# Mutations in a minibinder against a Campylobacter DUF1090 protein

## The starting design

The starting design was a helical minibinder of 87 residues, directed at a DUF1090 family protein from Campylobacter. It had no reliably defined position on the target. All structures and binding effects described here were computed rather than measured, and should be read as predictions.

Target sequence, possibly a single domain of the protein: MKFVIFLLCTLSFSFANECEEKILKLEKELEYAKKYDNEFKARDLENAITTLKTKCKDNPNYYKELLQIKQDKLIKIEALERDLDALSDNQDSMSKAEYKFKKEKLKLQKDSLKQELKALELY

Starting binder sequence: NDEVEELFARAEKNPKDRAARKKILKEAKKMVKKISNDDNMMIELKEDLQEAKELLADDDSSNADIVSALFKVLMDLADILEKEKQQ

Predicted structure:
């Protein structure tokens, strides 16, 4: 009995697509927004759920592909944060002008990636 | 998971306390460092952690937005820990 139930749950979970998981999570977030009387967030969530259901119906891999794009950008942001830390640790080995230029370049690259992530938000 | 449920209880008890929310986020980040799984749920958790961190750093952010972001992080963490328990 428990072994058969475990196998069925494992198979369902293994084959559940990322779309269904995200929709359920958004519906739980909507419940919390309503509980805390956050009407603006609740409306945004209702719209996001409707949009995601439509996109996932047209492409069952939609959310999985979106997550891959976000992961690539997050990896780059984390690398840039490490580069900024290393630059700061080595600032005495360069001029103030060189440090400021390198720091600003890295910050602009990181900010660009953060804006790309923000544009991918469902709400 | 009892640790995540305690964090939820503290967040619900102190919905207007920004310092309490910062402490809860710090504790959640410690729990995240102990997770070795790198699946799709971890991607969502990392994104939601970034959002919560940015909102807490922005003095102009609303309490409602901070509470929502914190609850997203805790829901993500609860899901990941529940999945690890079933392994």

Each round was compared with the parent sequence, meaning the best design up to that point. All mutations were in the binder.

## Binder helices 1 and 4

Round 1 introduced F8W/K72Y, in helices 1 and 4 respectively. With the binder unplaced, neither original residue had assignable contacts. Computed binding was essentially unaltered. The variant also lacked a defined position, so the round said little about either site, and the mutations were dropped.

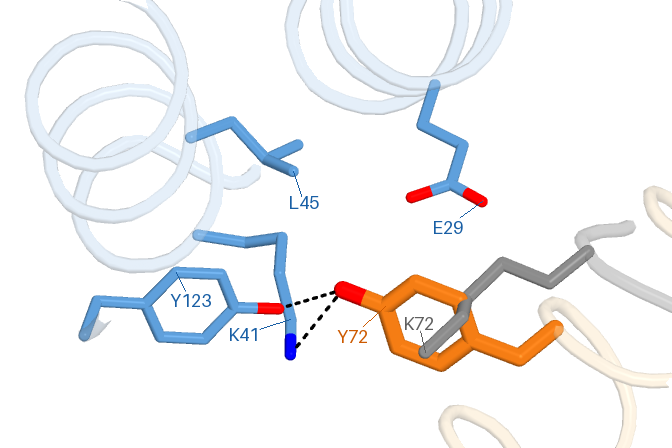
K72Y near target Glu29, Lys41, Leu45 and Tyr123, with the old side chain in gray, the new one in orange and target residues in blue. Each close-up shows one of several predicted models, with close polar atoms joined by dashes; a bond that most other predictions lack is treated as absent in the text.

Round 2 introduced A64Q/M75I, both in helix 4 and again without known prior contacts. The predicted effect on binding was favorable, and the variant became the parent sequence. The binder now took up a defined position. Gln64 lay against target Asn38 and made a backbone hydrogen bond with it, while Ile75 nestled among target Lys25, Lys28, Glu29 and Tyr32. Compact, branched isoleucine may suit a surface formed by an aromatic ring and the hydrocarbon stems of charged residues, but neither mutation could be credited alone.

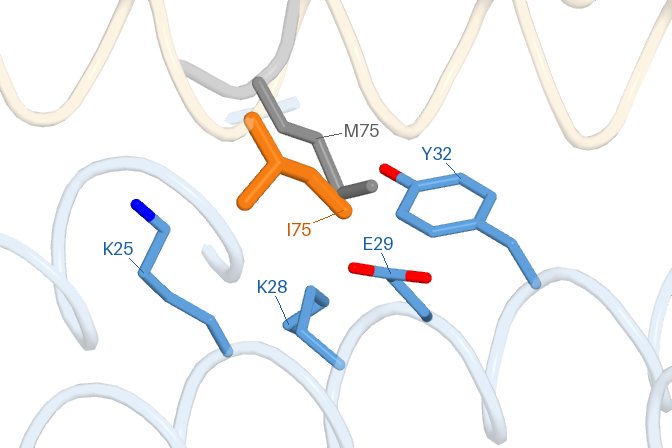
M75I beside target Lys25, Lys28, Glu29 and Tyr32.

## The target's Lys22 and Lys25 patch

Round 3 tested E44Q in helix 3. Binder Glu44 formed salt bridges with target Lys22 and Lys25, hydrogen-bonded to Tyr63, and rested against Tyr63 and Leu67. Due to E44Q, the modelled interaction was severely undermined, and the mutation was rejected. The binder could no longer be placed with confidence. Glutamine retains glutamate's size but not its charge, suggesting that the paired lysines needed an anion.

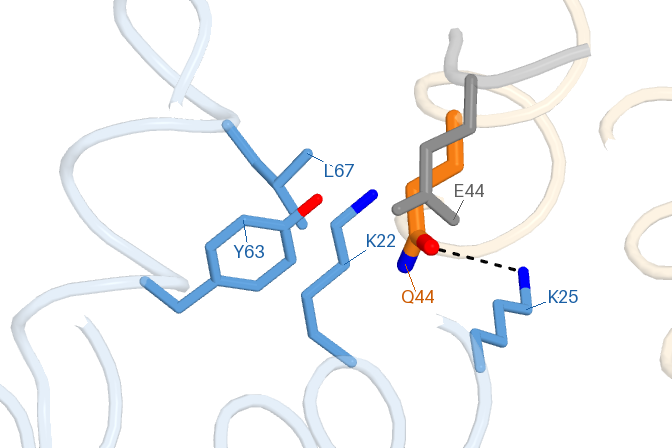
E44Q beside target Lys22, Lys25, Tyr63 and Leu67.

Round 4 combined D39L/D76E. Binder Asp39, in a loop, had no persistent target contact, whereas Asp76 in helix 4 formed a salt bridge with target Lys25. In this variant, the binder's predicted hold was much weaker, and the parent sequence was kept. No dependable binding position remained. A longer acid may have fitted Lys25 poorly, or leucine may have disturbed the loop; the two effects were not separated.

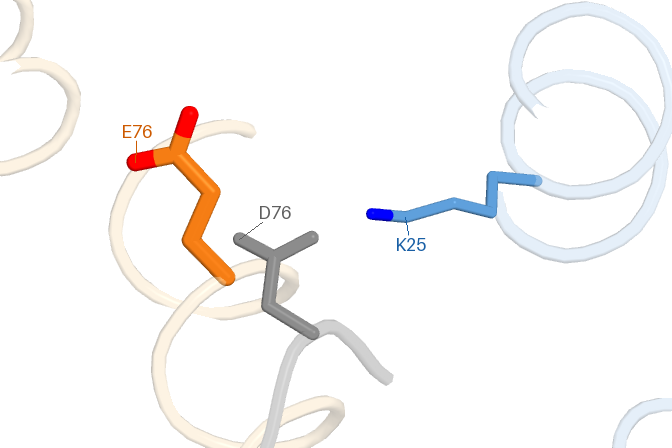
D76E beside target Lys25, with the variant superposed on the parent's pose.

Round 5 tested E44T/K83M. Binder Glu44 engaged the lysine pair, Tyr63 and Leu67, and Lys83 in helix 4 formed a salt bridge with target Glu21. The calculations gave far weaker binding, and both mutations were discarded. The binder's placement became uncertain. Losing the charge at position 44 could have been enough, as round 3 suggested, so the cost of K83M remained unknown.

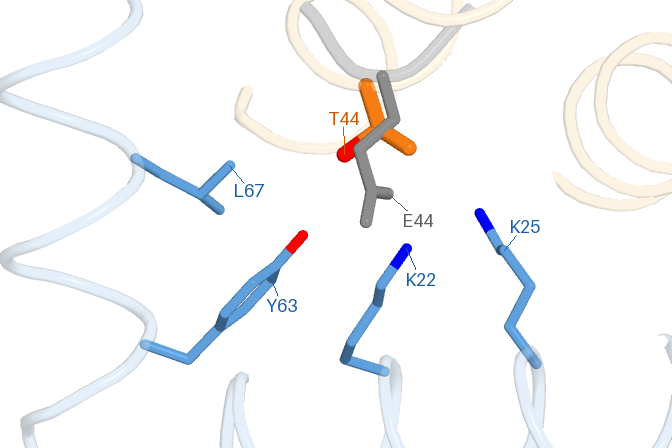
E44T beside target Lys22, Lys25, Tyr63 and Leu67.

## The target surface from Glu29 to Asn38

Round 6 applied K72Y alone. Binder Lys72 now lay against target Glu29 and hydrogen-bonded to Tyr123. The predicted effect was strongly detrimental, and lysine was retained. The complex lost its defined arrangement, perhaps because a rigid, neutral ring could not replace a flexible cation beside Glu29. The neutral result of round 1 was compatible with this, since that parent had no settled interface to lose.

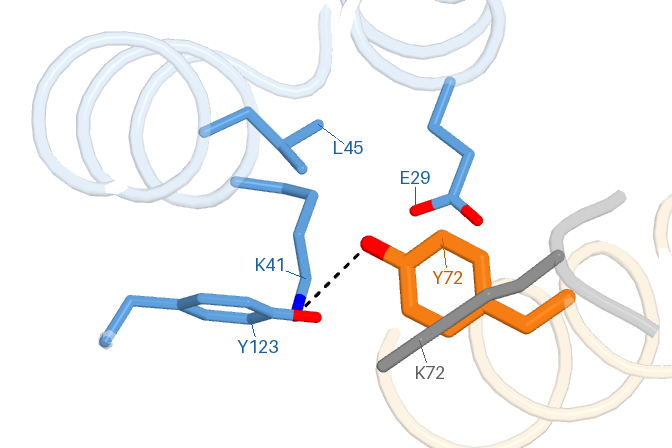
K72Y near target Glu29, Lys41, Leu45 and Tyr123.

Round 7 introduced Q64R at the binder residue that touched and hydrogen-bonded to target Asn38. Due to Q64R, the computed interaction was undermined, and glutamine stayed. The variant could not be positioned reliably. A backbone hydrogen bond need not depend on side-chain identity, so arginine's extra length or positive charge may have been the difficulty beside this target loop.

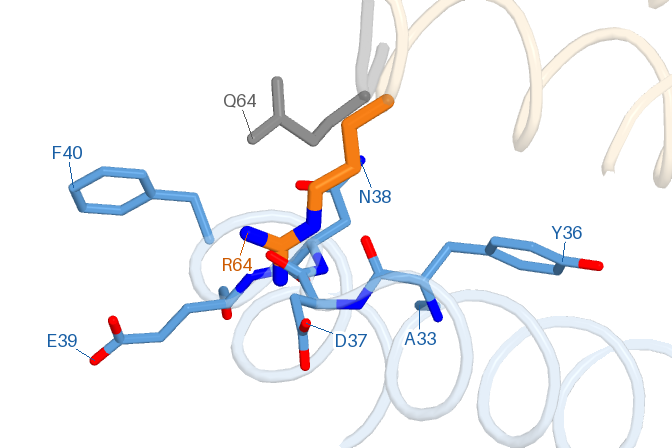
Q64R near target Ala33, Tyr36, Asp37, Asn38, Glu39 and Phe40, with the variant superposed on the parent's pose.

Round 8 tested F71M in helix 4, where binder Phe71 packed against target Tyr32 and Tyr36. In the F71M variant, the predicted hold was about the same, and the parent sequence stood. Met71 kept the Tyr32 contact but lost Tyr36. A hydrophobic side chain reaching Tyr32 therefore appeared sufficient, even without a ring.

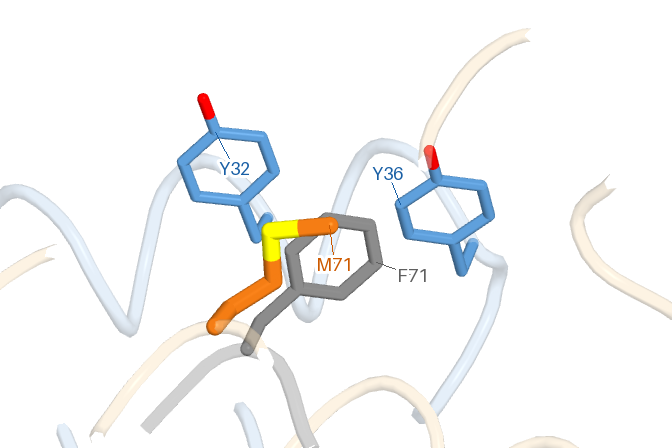
F71M beside target Tyr32 and Tyr36.

Round 9 introduced P15R in a binder loop, where Pro15 rested on target Tyr36. Much weaker binding was computed, and proline was kept. The model no longer settled on a binding position. Proline both restrains a loop and offers a nonpolar face to an aromatic ring, and arginine may have sacrificed either benefit.

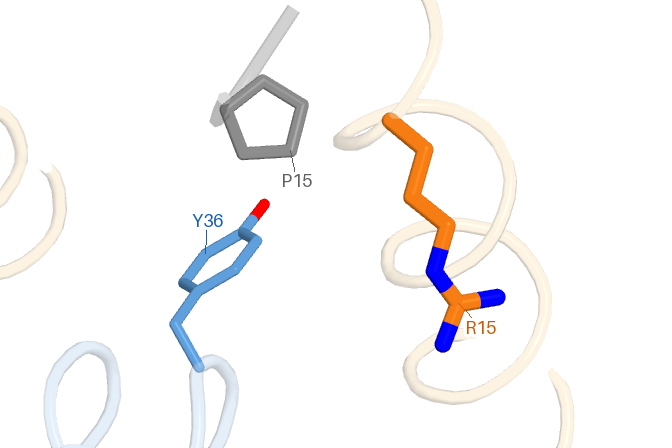
P15R beside target Tyr36, with the variant superposed on the parent's pose.

Round 10 tested F8K in helix 1, where binder Phe8 lay against target Tyr32. The modelled effect on binding was highly detrimental, and the mutation was rejected. No trustworthy arrangement was found. A charge in place of the ring probably disrupted the hydrophobic cover that Phe8, Phe71 and Ile75 gave Tyr32.

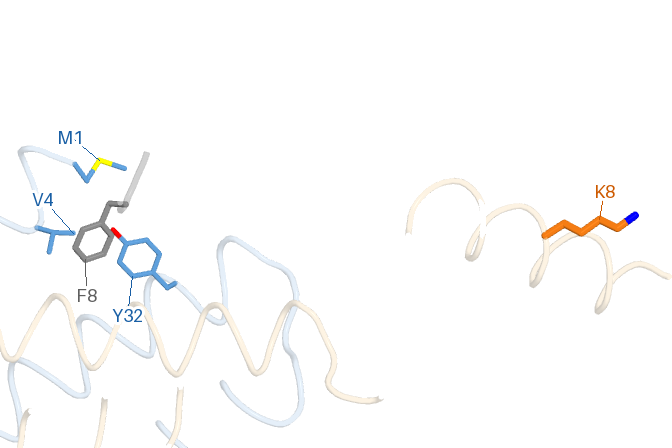
F8K near target Met1, Val4 and Tyr32, with the variant superposed on the parent's pose.

## Binder helix 3 and the interface margins

Round 11 combined E47D/D65E. Binder Glu47 in helix 3 packed against target Lys70 and formed a salt bridge with it, while Asp65 in helix 4 only grazed target Asn38 and Lys41. The predicted interaction was largely undisturbed, and the pair was not carried forward. Asp47 preserved both interactions with Lys70, and Glu65 had no lasting contact. Binder Glu12 and Asn40 gained hydrogen bonds to target Tyr36 and Glu18 respectively, and binder Glu44 packed against Lys22. The salt bridge from binder Lys83 to target Glu21 was lost, perhaps offsetting these gains.

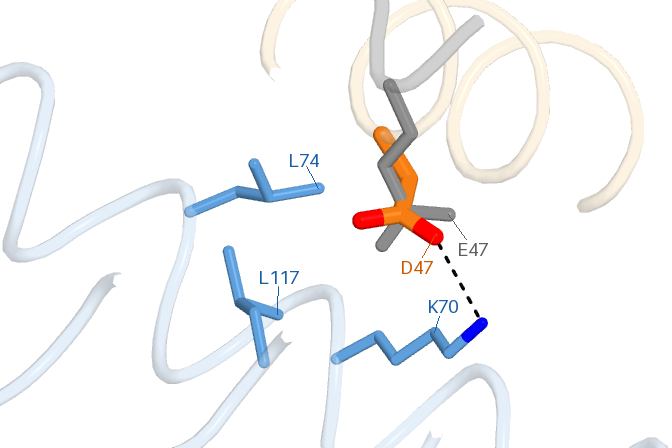
E47D near target Lys70, Leu74 and Leu117.

Round 12 introduced I43T in helix 3, where binder Ile43 sat against target Leu67, Lys70 and Gln71. In the I43T variant, the computed hold was essentially unchanged, and isoleucine remained. Thr43 only brushed Lys70, Gln71 and Leu74, while binder Glu51 was no longer close to the like-charged target Glu121. Either the packing mattered little or reduced repulsion compensated for its loss.

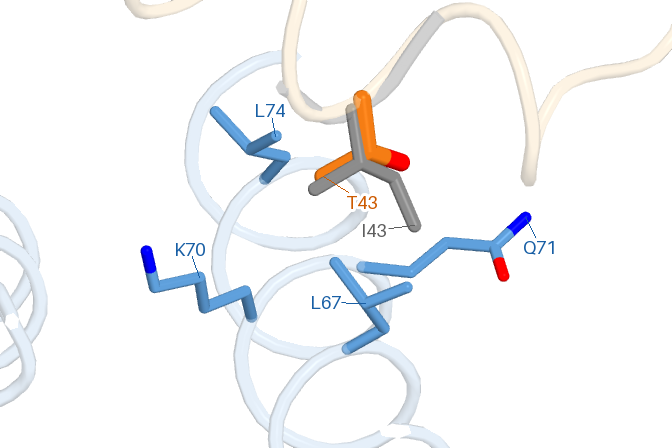
I43T near target Leu67, Lys70, Gln71 and Leu74.

Round 13 tested N1D at the binder's amino terminus, where Asn1 had no stable target contact. Weaker binding was computed, and the parent sequence was retained. The binder's position became uncertain, a result that the contacts did not explain.

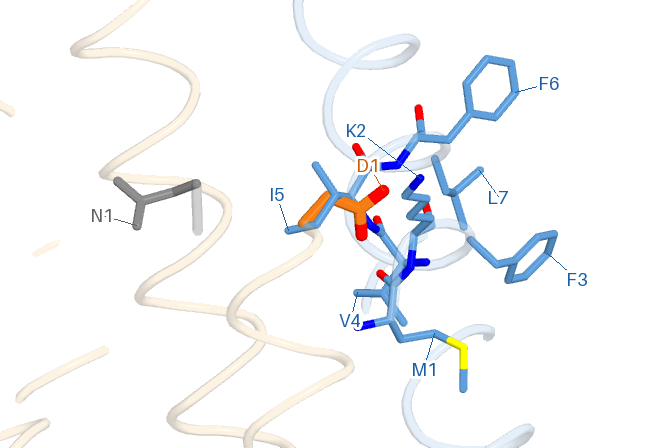
N1D with target residues Met1 through Leu7, with the variant superposed on the parent's pose.

Round 14 introduced A78E in helix 4, where binder Ala78 made only glancing contact with target Leu8. The predicted effect was favorable, and the variant became the parent sequence. Glu78 lightly touched target Lys28, while binder Asp79 lost a salt bridge with target Lys25. Attraction toward Lys28 may have helped, although such slight contact did not clearly account for the gain.

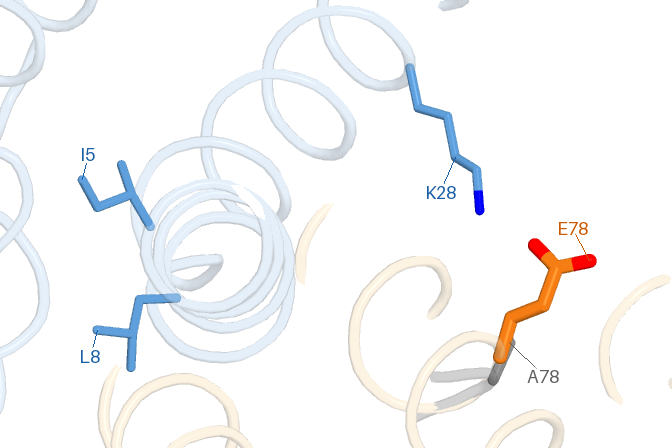
A78E near target Ile5, Leu8 and Lys28.

Round 15 tested E44D. Binder Glu44 still bridged target Lys22 and Lys25, hydrogen-bonded to Tyr63, and packed on Tyr63 and Leu67. Due to E44D, the modelled interaction was greatly reinforced, and the mutation was adopted. Asp44 kept all of these interactions except that with Leu67. Binder Met41 gained packing against target Glu18 and Glu21, although binder Asp39 came close to the like-charged Glu21. Unlike glutamine and threonine, aspartate preserved the charge, and its shorter reach may have seated the start of helix 3 more closely.

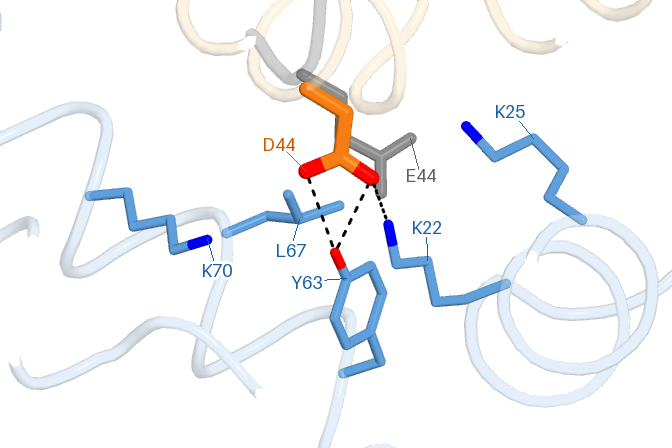
E44D near target Lys22, Lys25, Tyr63, Leu67 and Lys70.

Round 16 applied E47D alone, at the binder glutamate that packed against and paired with target Lys70. In the E47D variant, the predicted hold was weaker, and Glu47 was kept. Asp47 retained the salt bridge but not the packing. Binder Glu54 gained packing and a salt bridge with target Lys114, while Met41 lost its contacts with Glu18 and Glu21, and Asp39 moved away from Glu21. The shorter acid may have shifted helix 3 and undone the fit gained with Asp44. Its tolerance in round 11 had come alongside D65E, in a parent without that fit.

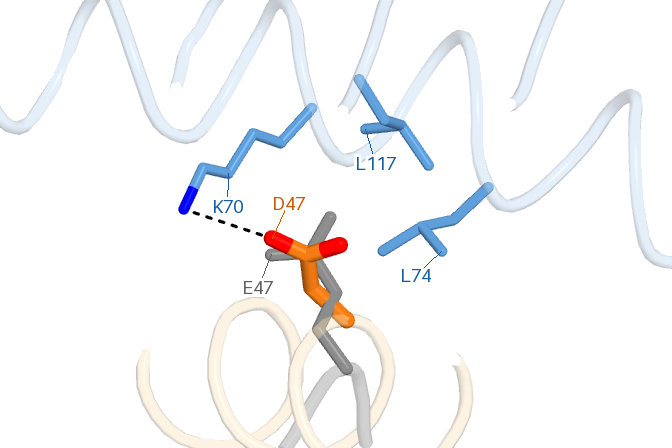
E47D near target Lys70, Leu74 and Leu117.

## The resulting interface

The best design overall came from round 15 and carried E44D/A64Q/M75I/A78E. It had a confidently modelled interface and was predicted to bind far better than the starting design.

Final binder sequence: NDEVEELFARAEKNPKDRAARKKILKEAKKMVKKISNDDNMMIDLKEDLQEAKELLADDDSSNQDIVSALFKVLIDLEDILEKEKQQ

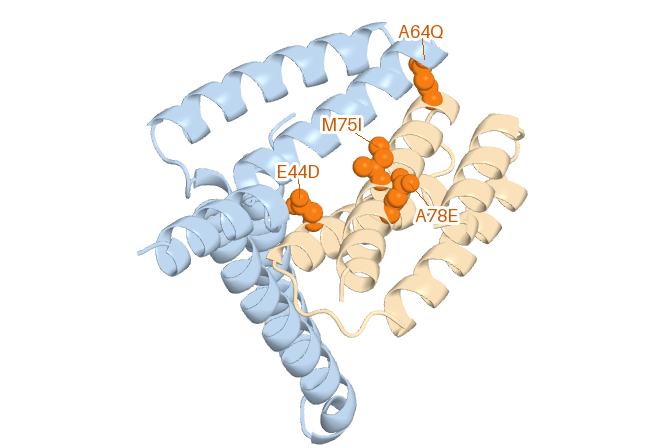
The final complex, with the target in pale blue, the binder in pale orange and side chains that differ from the start as orange spheres.

The predictions favored an acid at binder position 44, facing target Lys22, Lys25 and Tyr63, with aspartate preferred to glutamate. Binder Asp76 also paired with Lys25, and Met41 packed nearby. Once Asp44 was present, the longer glutamate was preferred at position 47, against target Lys70. Glutamate was also favored over alanine at position 78, near target Lys28.

Around target Tyr32 and Tyr36, the predictions favored nonpolar side chains: binder Phe8, Pro15, Ile75, and either phenylalanine or methionine at position 71. Polar contacts flanked this cluster, with binder Gln64 at target Asn38, Lys72 at Glu29 and Tyr123, and Lys83 at Glu21. The individual benefits of Gln64 and Ile75 over the starting residues remained unresolved, and position 43 tolerated threonine.

The models argued against neutralizing position 44, placing the tested cations at positions 8, 15 or 64, and putting tyrosine at position 72. N1D and the D39L/D76E pair were also disfavored, for less certain reasons. Preserving charge did not ensure that predicted binding was preserved, since the preferred length of an acidic side chain depended on its site and on the rest of the binder.